# Designing a minibinder against the endoribonuclease YbeY

Target, endoribonuclease YbeY from the Parcubacteria group: MVKVEFTGKRPRGVSPDSVKAWVRRTCREAGERGDLRVDIAVTDDTAIRRLNRTYRGIDRTTDVLSFPYDEGPEFVLTGERGGTRHLGEIVISLPRVKVQARRDGRRVRDEFALMVVHGTLHLLGFDHETESDERRMFSLQQDILMGLGIL

Starting design, a minibinder of 94 residues: MSEEEEEEEQHAAFEVAMALFSRYLAFNVELLREAMRTQPVTEEQIDRFFAAIKKDLEKRVARVGISNEEDREIYRGMRDLIDSARQEMLEKVR

Predicted complex (target, then binder):
Amino acid sequence: MVKVEFTGKRPRGVSPDSVKAWVRRTCREAGERGDLRVDIAVTDDTAIRRLNRTYRGIDRTTDVLSFPYDEGPEFVLTGERGGTRHLGEIVISLPRVKVQARRDGRRVRDEFALMVVHGTLHLLGFDHETESDERRMFSLQQDILMGLGIL
Amino acid sequence: MSEEEEEEEQHAAFEVAMALFSRYLAFNVELLREAMRTQPVTEEQIDRFFAAIKKDLEKRVARVGISNEEDREIYRGMRDLIDSARQEMLEKVR
């Protein structure tokens, strides 16, 4: 149902199955059904700094960037969206995750999961541009993390 | 920020973008292969399918830029890979 592809090094204690479970839970709690795909790139501060400057879609508060896809090439085959929906890509800076986890007294694994959940919600169209949107997104994020045993 | 630091950031972002694109390409080629096993797919559909993939590559490159000749060669290689995959698929419907 959910496929997750990784580029880069996962933090210690983070298995591929864990990441799939976090994305699947996020999609389910957000009301998304069907087969989904998310690509995750774990990188350093150098790459993410340039990407962040160029896109300007994500404030630096979370050190995660989300790049949603428009319609993919499969549209050519059917004339409509079908099959596995590729939500897009999430880019996470591992050094930033480690710094934030240490600062907050949290396991690196838990901080990374927060980034994955947060990034997935952004791919699903949630934002925090208004106070109402922020409350909705934050509430859902909290519920997901609690259900995962992260909070 | 020095020119050297800016070039390093641009190159690092380019590498991430190409790694992500490589996975995007592999995923979509497999999707097309599966579609061809289960339904008729025309040469026109194959051409448009790969045109959309190439358009996606151009968007990624435009977002991060190309800072040096090494990155330009990687970009050209990606275009060649798209064209090679396209030709392979076209040969299967002949």

Every structure, contact and outcome described here was computed; none was measured in an assay.

## Helix 1 near A12, and the charged end of helix 2

The first round made a single replacement, A12L, in the binder's helix 1. It was predicted to weaken binding. In the template, the binder's A12 sat against the target's T46 and A47; the leucine kept T46 but lost A47. Nearby, the binder's E9 lost its packing and salt bridge with the target's R49, and the binder's R60 lost its hydrogen bond to the target's Y69. A likely reason is size: leucine is much bulkier than alanine, and this spot may have little room to spare. The template stayed as it was.

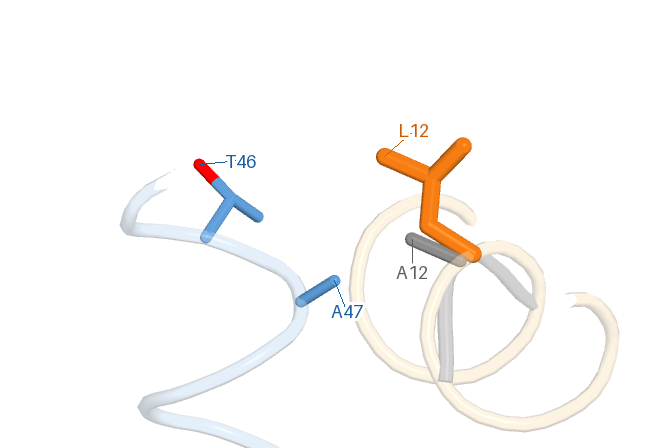
Close-up of A12L, with the old side chain in gray, the new one in orange and the target's T46 and A47 in blue. Dashes in these pictures mark polar contacts in a single prediction; the description keeps to bonds found in a majority of the models.

The next round combined three replacements: M1E at the binder's N-terminus, and R60N and R63I in helix 2. The predicted effect was strongly negative, and the model no longer placed the binder with confidence. Before the change, M1 made only slight contact with the target's R53. R60 did more, with a hydrogen bond to the target's Y69 and a salt bridge to its E89, while R63 packed on the target's Y55 and its backbone bonded to T54. Asparagine carries no charge, so R60N gave up the attraction to E89, which may have contributed. The round cannot say which of the three did the damage, and none was kept.

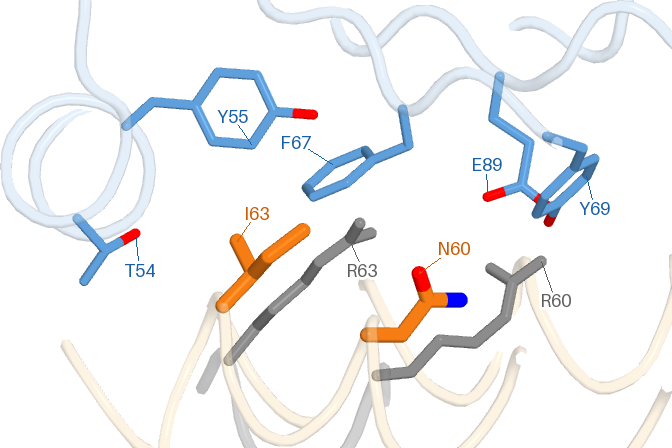
Close-up of R63I and R60N, with the target's T54, Y55, F67, Y69 and E89.

## The aromatic contact and the arginine on helix 2

F49W was made next, in the binder's helix 2. The modelled interaction came out about as strong as before. F49 had packed on the target's P73 and L77, and the tryptophan held both while adding F75. Around it the changes ran both ways: the binder's E6 gained salt bridges with the target's R50 and R53, but the binder's N28 and I53 let go of P73, and its R48 let go of V76. One aromatic ring had replaced another, so the character of the contact was probably preserved. The template kept its phenylalanine.

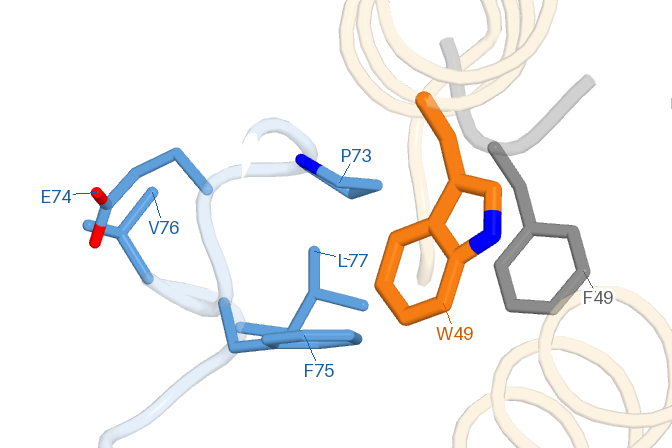
Close-up of F49W, with the target's P73, E74, F75, V76 and L77.

R60H then tested the helix 2 arginine by itself. The modelled interaction became far weaker, with no reliable placement of the binder. In the template, R60 paired with the target's negatively charged E89 and hydrogen-bonded to its Y69. Histidine is shorter and mostly uncharged at neutral pH, so it probably could not replace that charge pairing. This single replacement shows that changing R60 is enough to undo the predicted complex, although the parts played by M1E and R63I in the earlier mixture remain unknown. R60 stayed.

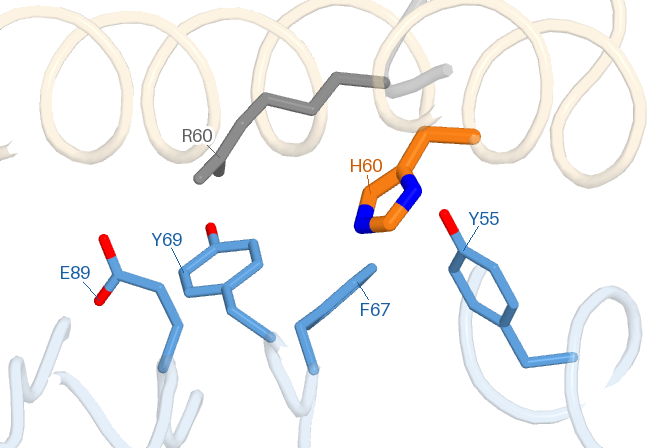
Close-up of R60H, with the target's Y55, F67, Y69 and E89.

## The inner face of helix 1 and the loop after it

Another round brought in three replacements along the binder's helix 1: Q10K, V16S and L32D. Together they were predicted to weaken binding severely, and the model lost its confident arrangement. In the template, Q10 lay against the target's R50, V16 lightly touched A41, T43, A47 and L51, and L32 packed on L77. The round therefore brought a positive charge near an arginine, a polar group to a largely nonpolar spot and a negative charge to a leucine contact. Any of these might be unfavorable, but the round does not separate them. All three were dropped.

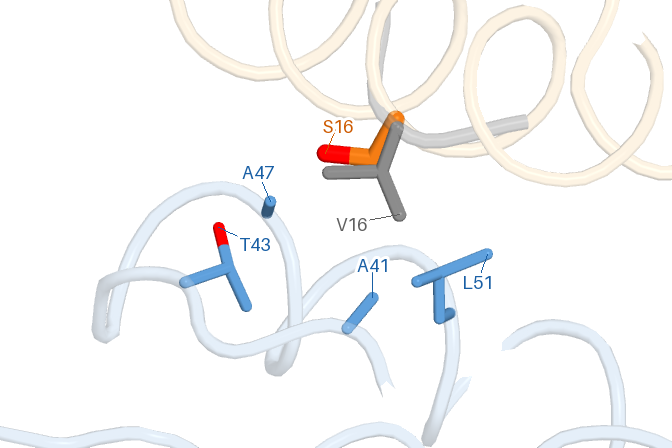
Close-up of V16S, the variant laid onto the earlier design's pose, with the target's A41, T43, A47 and L51.

V41F came next, in the loop between the binder's helices. The predicted strength hardly moved. V41 had only brushed the target's L77, whereas the phenylalanine packed on it properly; elsewhere, the binder's E9 lost its packing on the target's R49. The larger nonpolar side chain suited a leucine neighbor, yet the extra contact brought no predicted gain. The template kept V41.

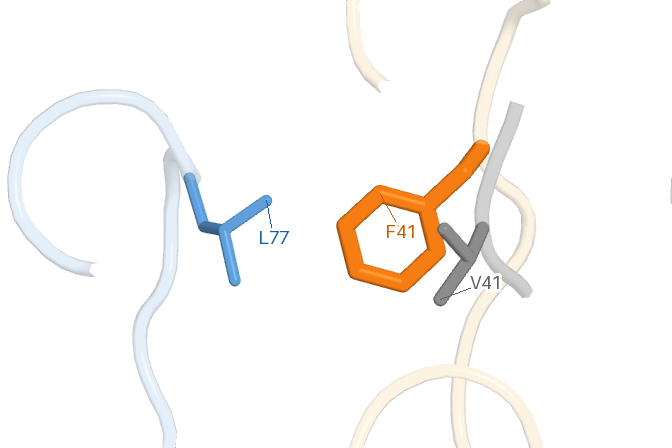
Close-up of V41F, with the target's L77.

The following replacement was Y24V, back on helix 1. It too left the modelled interaction roughly level. Tyrosine and valine both packed on the target's Y69, so the valine seems to have supplied enough nonpolar surface for that contact. The binder's R60 lost its hydrogen bond to Y69 in this model, and E9 lost its packing on R49, without a clear predicted cost. Y24 remained in the template.

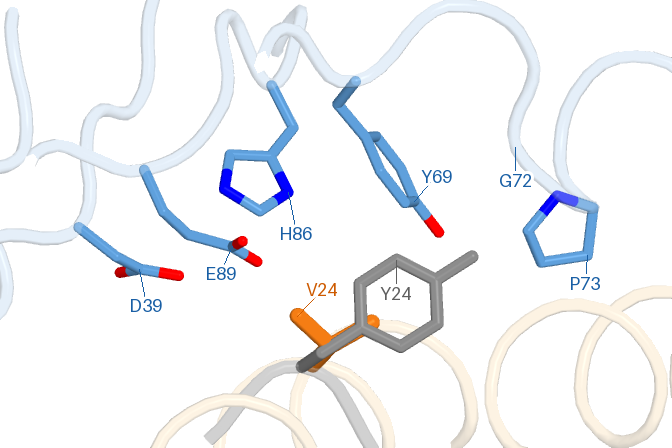
Close-up of Y24V, with the target's D39, Y69, G72, P73, H86 and E89.

## Two arginines, R60 and R23

R60E returned to the helix 2 arginine. The predicted effect was strongly negative, and again the binder had no dependable position in the model. R60 had held a salt bridge with the target's E89; a glutamate there would place a negative charge near another one. Repulsion is the likely reason, in keeping with the poor predictions for R60H and for the mixture containing R60N. The arginine was retained.

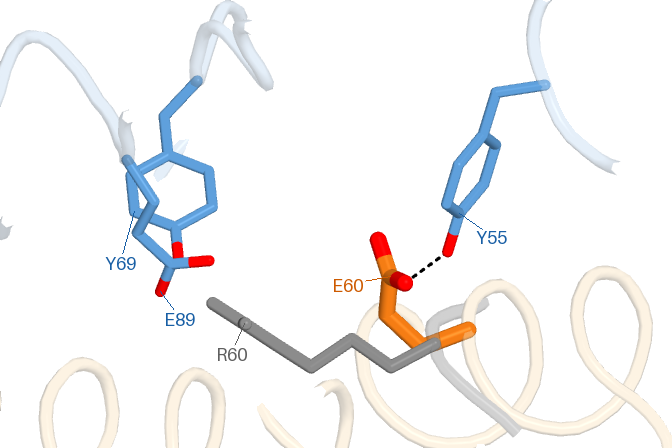
Close-up of R60E, with the target's Y55, Y69 and E89.

R23L replaced the other arginine, on helix 1. The modelled interaction became far stronger. That is instructive, because R23 had looked well occupied: it packed on and formed a salt bridge with the target's E5, and it hydrogen-bonded to the backbone of F6 and to T7. L23 gave up all the polar bonds and packed on E5 and D39 instead. One plausible reason is that leucine has no charge to strip of water when it is buried, a cost the arginine's bonds may not have repaid. R23L was carried forward into the template.

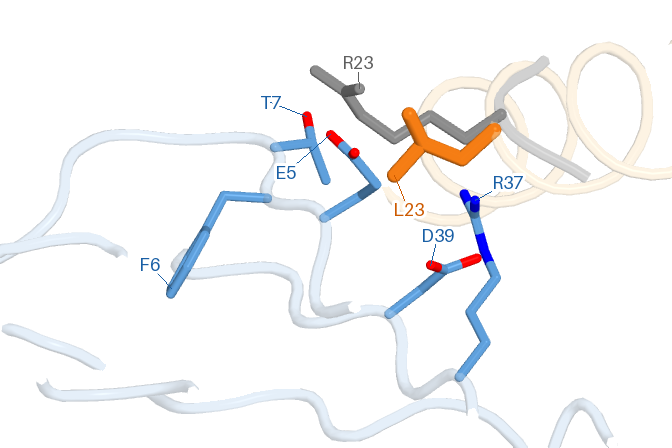
Close-up of R23L, with the target's E5, F6, T7, R37 and D39.

## Position 10 and its neighbors on helix 1

Q10E was tried on this new template. Its predicted effect was close to nil. Q10 packed on the target's R50; the glutamate did the same and added a salt bridge, as its negative charge would allow. The binder's Q45 also gained packing on the target's V76. Even so, the additional charge pairing did not translate into a predicted improvement, and Q10 stayed for the time being.

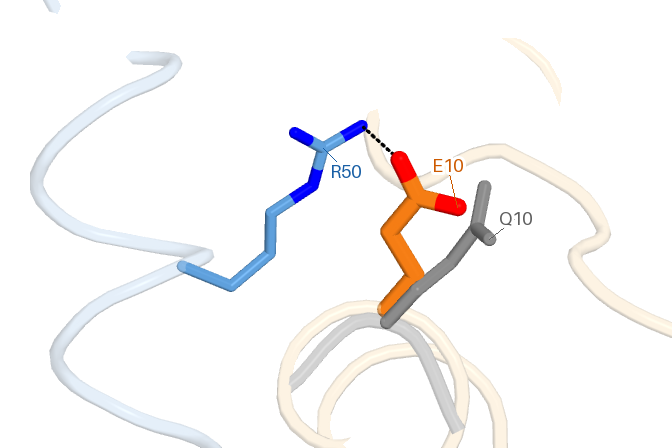
Close-up of Q10E, with the target's R50.

Q10I was tried at the same position. It was predicted to strengthen binding. The listed contact did not change, since glutamine and isoleucine both packed on the target's R50. Isoleucine has no polar group that needs a partner, and it can lie against the carbon portion of an arginine side chain, which may be why it did better. The contacts alone do not show this. Q10I joined R23L in the template.

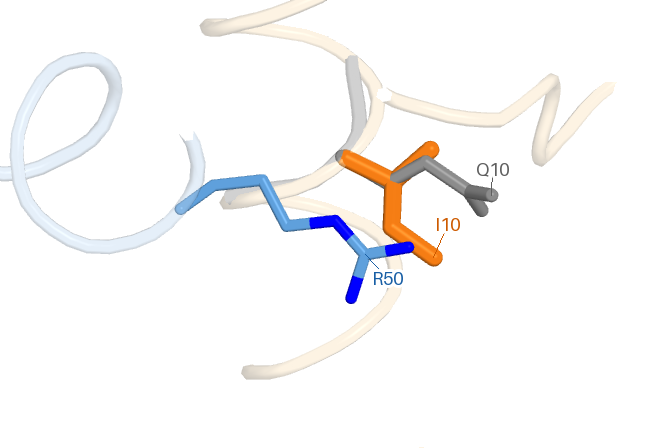
Close-up of Q10I, with the target's R50.

The next round made three replacements together: L20I and L23F on helix 1, and F49W on helix 2. The modelled interaction became far weaker. I20 kept the target's A41 and E89 but lost T7. F23 reached more of the target than L23 had, adding F6 and T7 to E5 and D39. W49 held P73 and L77 and added E74, while the binder's L31 and L32 lost their contacts with E74 and L77. F49W had been about neutral alone on the earlier template, so suspicion falls on the helix 1 pair or on the combination, but this round cannot settle it. More contacts at position 23 clearly did not ensure a better prediction. None of the three was kept.

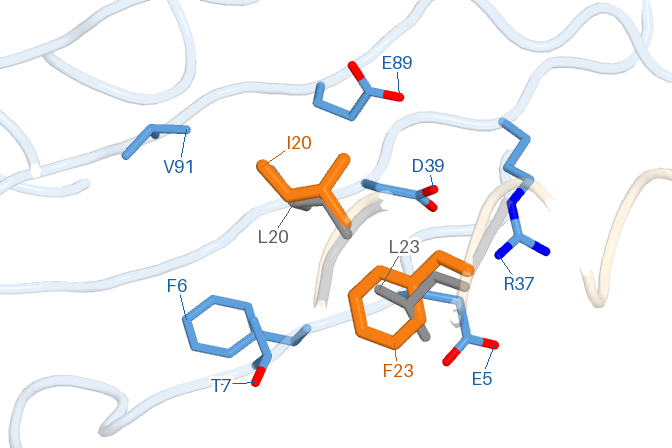
Close-up of L23F and L20I, with the target's E5, F6, T7, R37, D39, E89 and V91.

E8V followed, near the start of helix 1. The predicted effect was strongly negative, and the model could not settle on a binding arrangement. E8 had made only slight contact with the target's T46, so the contacts do not explain so large a loss. The replacement did remove a negative charge from a binder segment facing several target arginines, which may matter, but that is only a guess. E8 was left in place.

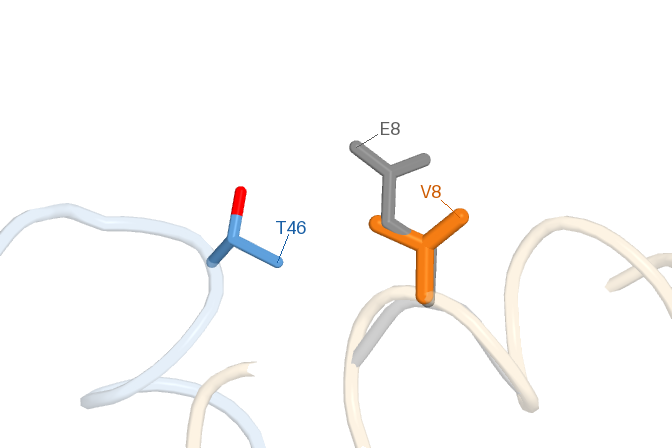
Close-up of E8V, the variant laid onto the earlier design's pose, with the target's T46.

## Trimmed side chains and the P73 contact

Three replacements then went in together: A19G on helix 1, and R48A and R63A on helix 2. The predicted effect was positive. G19 only grazed the target's T7, where A19 had packed. A48 still packed on V76, and A63 still packed on Y55, though it lost F67 and the bond from the binder's backbone to T54. Elsewhere, the binder's E9 gained packing on R50, V16 on V91, and L23 on F6. The two arginines had made no salt bridges here, so shortening them may have removed charge that was doing little for the interface. Credit belongs to the trio, since none was tested alone. All three entered the template.

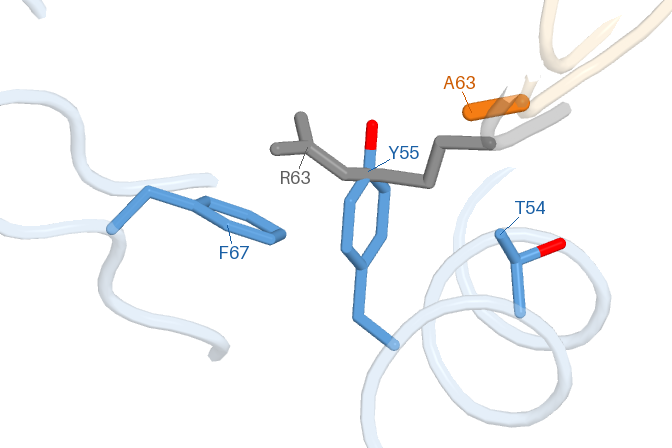
Close-up of R63A, with the target's T54, Y55 and F67.

F49Y came next on helix 2. The modelled interaction held steady. F49 now packed on the target's P73, E74 and V76; Y49 kept the first two and exchanged V76 for L77. The ring was retained and a hydroxyl added, with no evident benefit. The template kept F49.

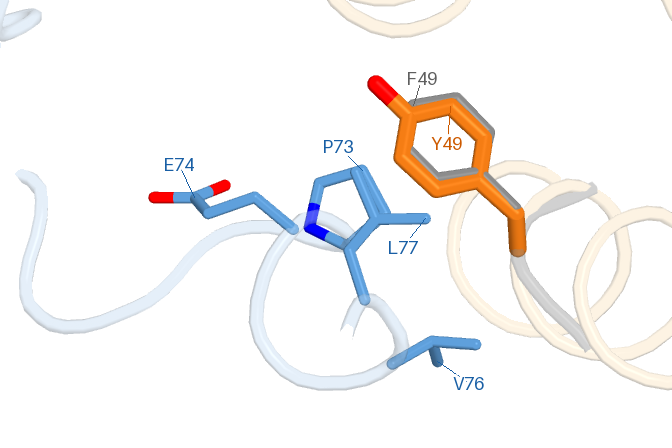
Close-up of F49Y, with the target's P73, E74, V76 and L77.

A52F put a much larger side chain one turn along the same helix. Here as well, predicted binding was essentially unchanged. A52 packed only on the target's P73, while F52 also covered G72 and F75. There was evidently space for the ring, but the added nonpolar contact earned nothing in the prediction. A52 stayed.

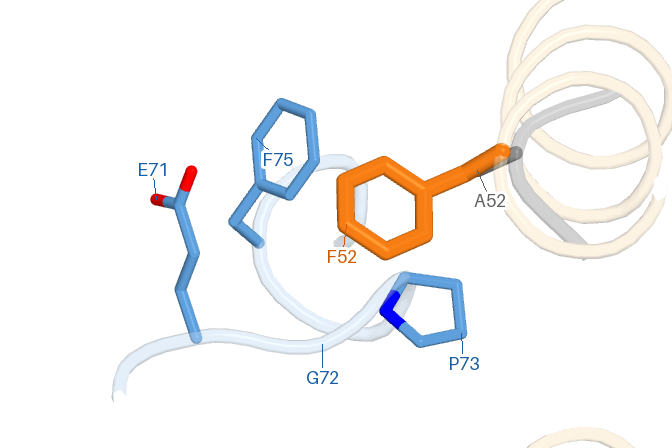
Close-up of A52F, with the target's E71, G72, P73 and F75.

## Leucines and charge on helix 1

L20I was now made alone. It was predicted to weaken binding, though less severely than the earlier mixture that contained it. I20 again kept the target's A41 and E89 and lost T7, and the binder's L23 lost F6. The two side chains are equal in size and polarity but branch at different points, so shape is the probable reason. L20 was retained.

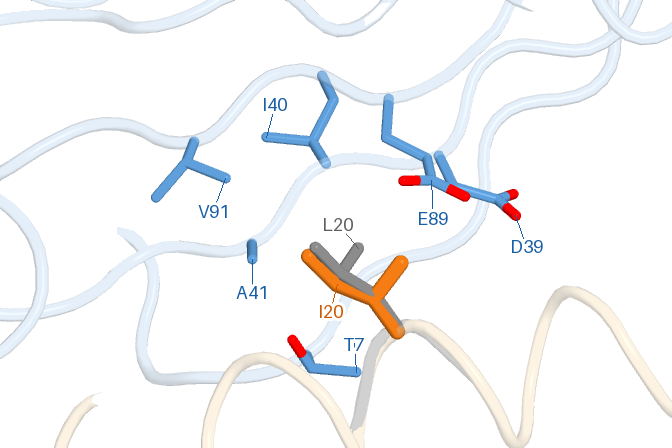
Close-up of L20I, with the target's T7, D39, I40, A41, E89 and V91.

Another combined round made E9K, L23F and Y24W, all on helix 1. The modelled interaction became far weaker. E9 had packed on the target's T46 and R50 and formed salt bridges with R50 and R53; K9 kept only T46. F23 preserved every listed contact of L23, including the bond from the binder's backbone to R37, and W24 added P73 to Y69. Placing a positive charge among arginines is the likeliest problem, but the other two replacements cannot be cleared. The template was unchanged.

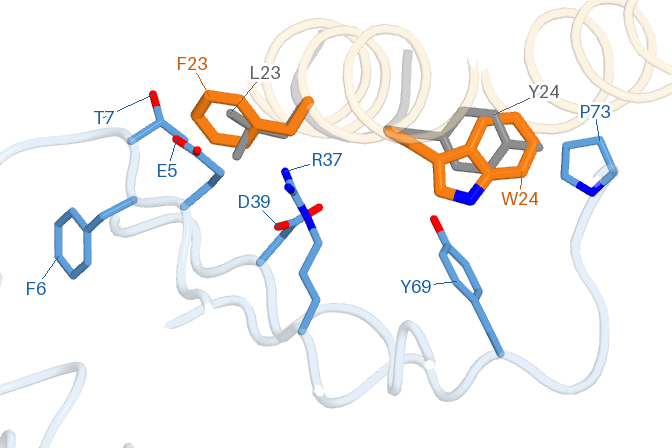
Close-up of L23F and Y24W, with the target's E5, F6, T7, R37, D39, Y69 and P73.

## The resulting design

The best design carries Q10I, A19G, R23L, R48A and R63A, and its binding is predicted to be far stronger than that of the starting design.

Best design: MSEEEEEEEIHAAFEVAMGLFSLYLAFNVELLREAMRTQPVTEEQIDAFFAAIKKDLEKRVAAVGISNEEDREIYRGMRDLIDSARQEMLEKVR

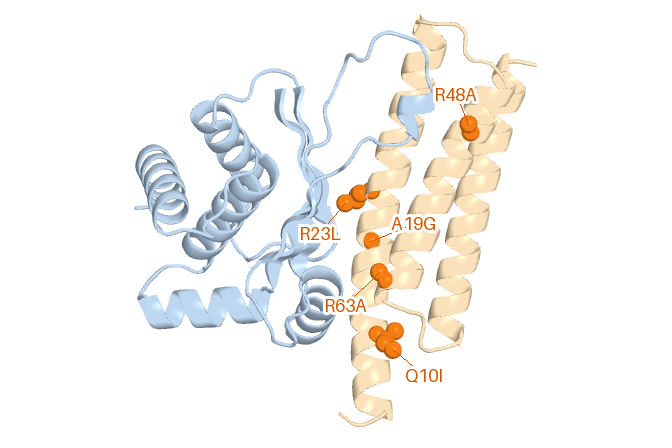
The whole final complex, with the target in pale blue, the binder in pale orange and the side chains that differ from the start as orange spheres.

## What this target wants from a binder

The predictions favor a largely nonpolar face on helix 1. Leucine at 23 was far better than arginine, despite the polar bonds the arginine made to the target's E5, F6 and T7. Leucine at 20 was better than isoleucine, so shape matters there as well as polarity. Phenylalanine at 23 appeared only in mixtures that did poorly, which is a caution rather than a verdict. Alanine at 12 was favored over leucine, which suggests a small side chain against the target's T46 and A47.

Near the target's R49, R50 and R53, the modelled design relies on negative charge at E6 and E9. Lysine at 9 or 10 appeared only in mixtures that failed, but charge gives good reason to avoid it. At 10, isoleucine was favored over glutamine, while glutamate was no better than glutamine despite its salt bridge. E8 is best left alone, even though its importance is unexplained.

On helix 2, R60 is the clearest requirement. Histidine and glutamate each undid the predicted complex, and asparagine did no better in a mixture. Its salt bridge with the target's E89 seems to matter more than its bond to Y69, which is absent from the best design. An aromatic residue at 49 suits the stretch around the target's P73, and phenylalanine, tyrosine and tryptophan were about equal there when tested alone; nothing without a ring was tried. Alanines at 48 and 63 were favorable as part of a trio with G19, so their separate value is open.

Larger side chains at 41 and 52 gained contacts without gaining predicted strength, and valine at 24 did as well as tyrosine. The broader lesson is to judge a contact by its chemistry and its cost: here, a longer list of contacts was a poor guide to the prediction.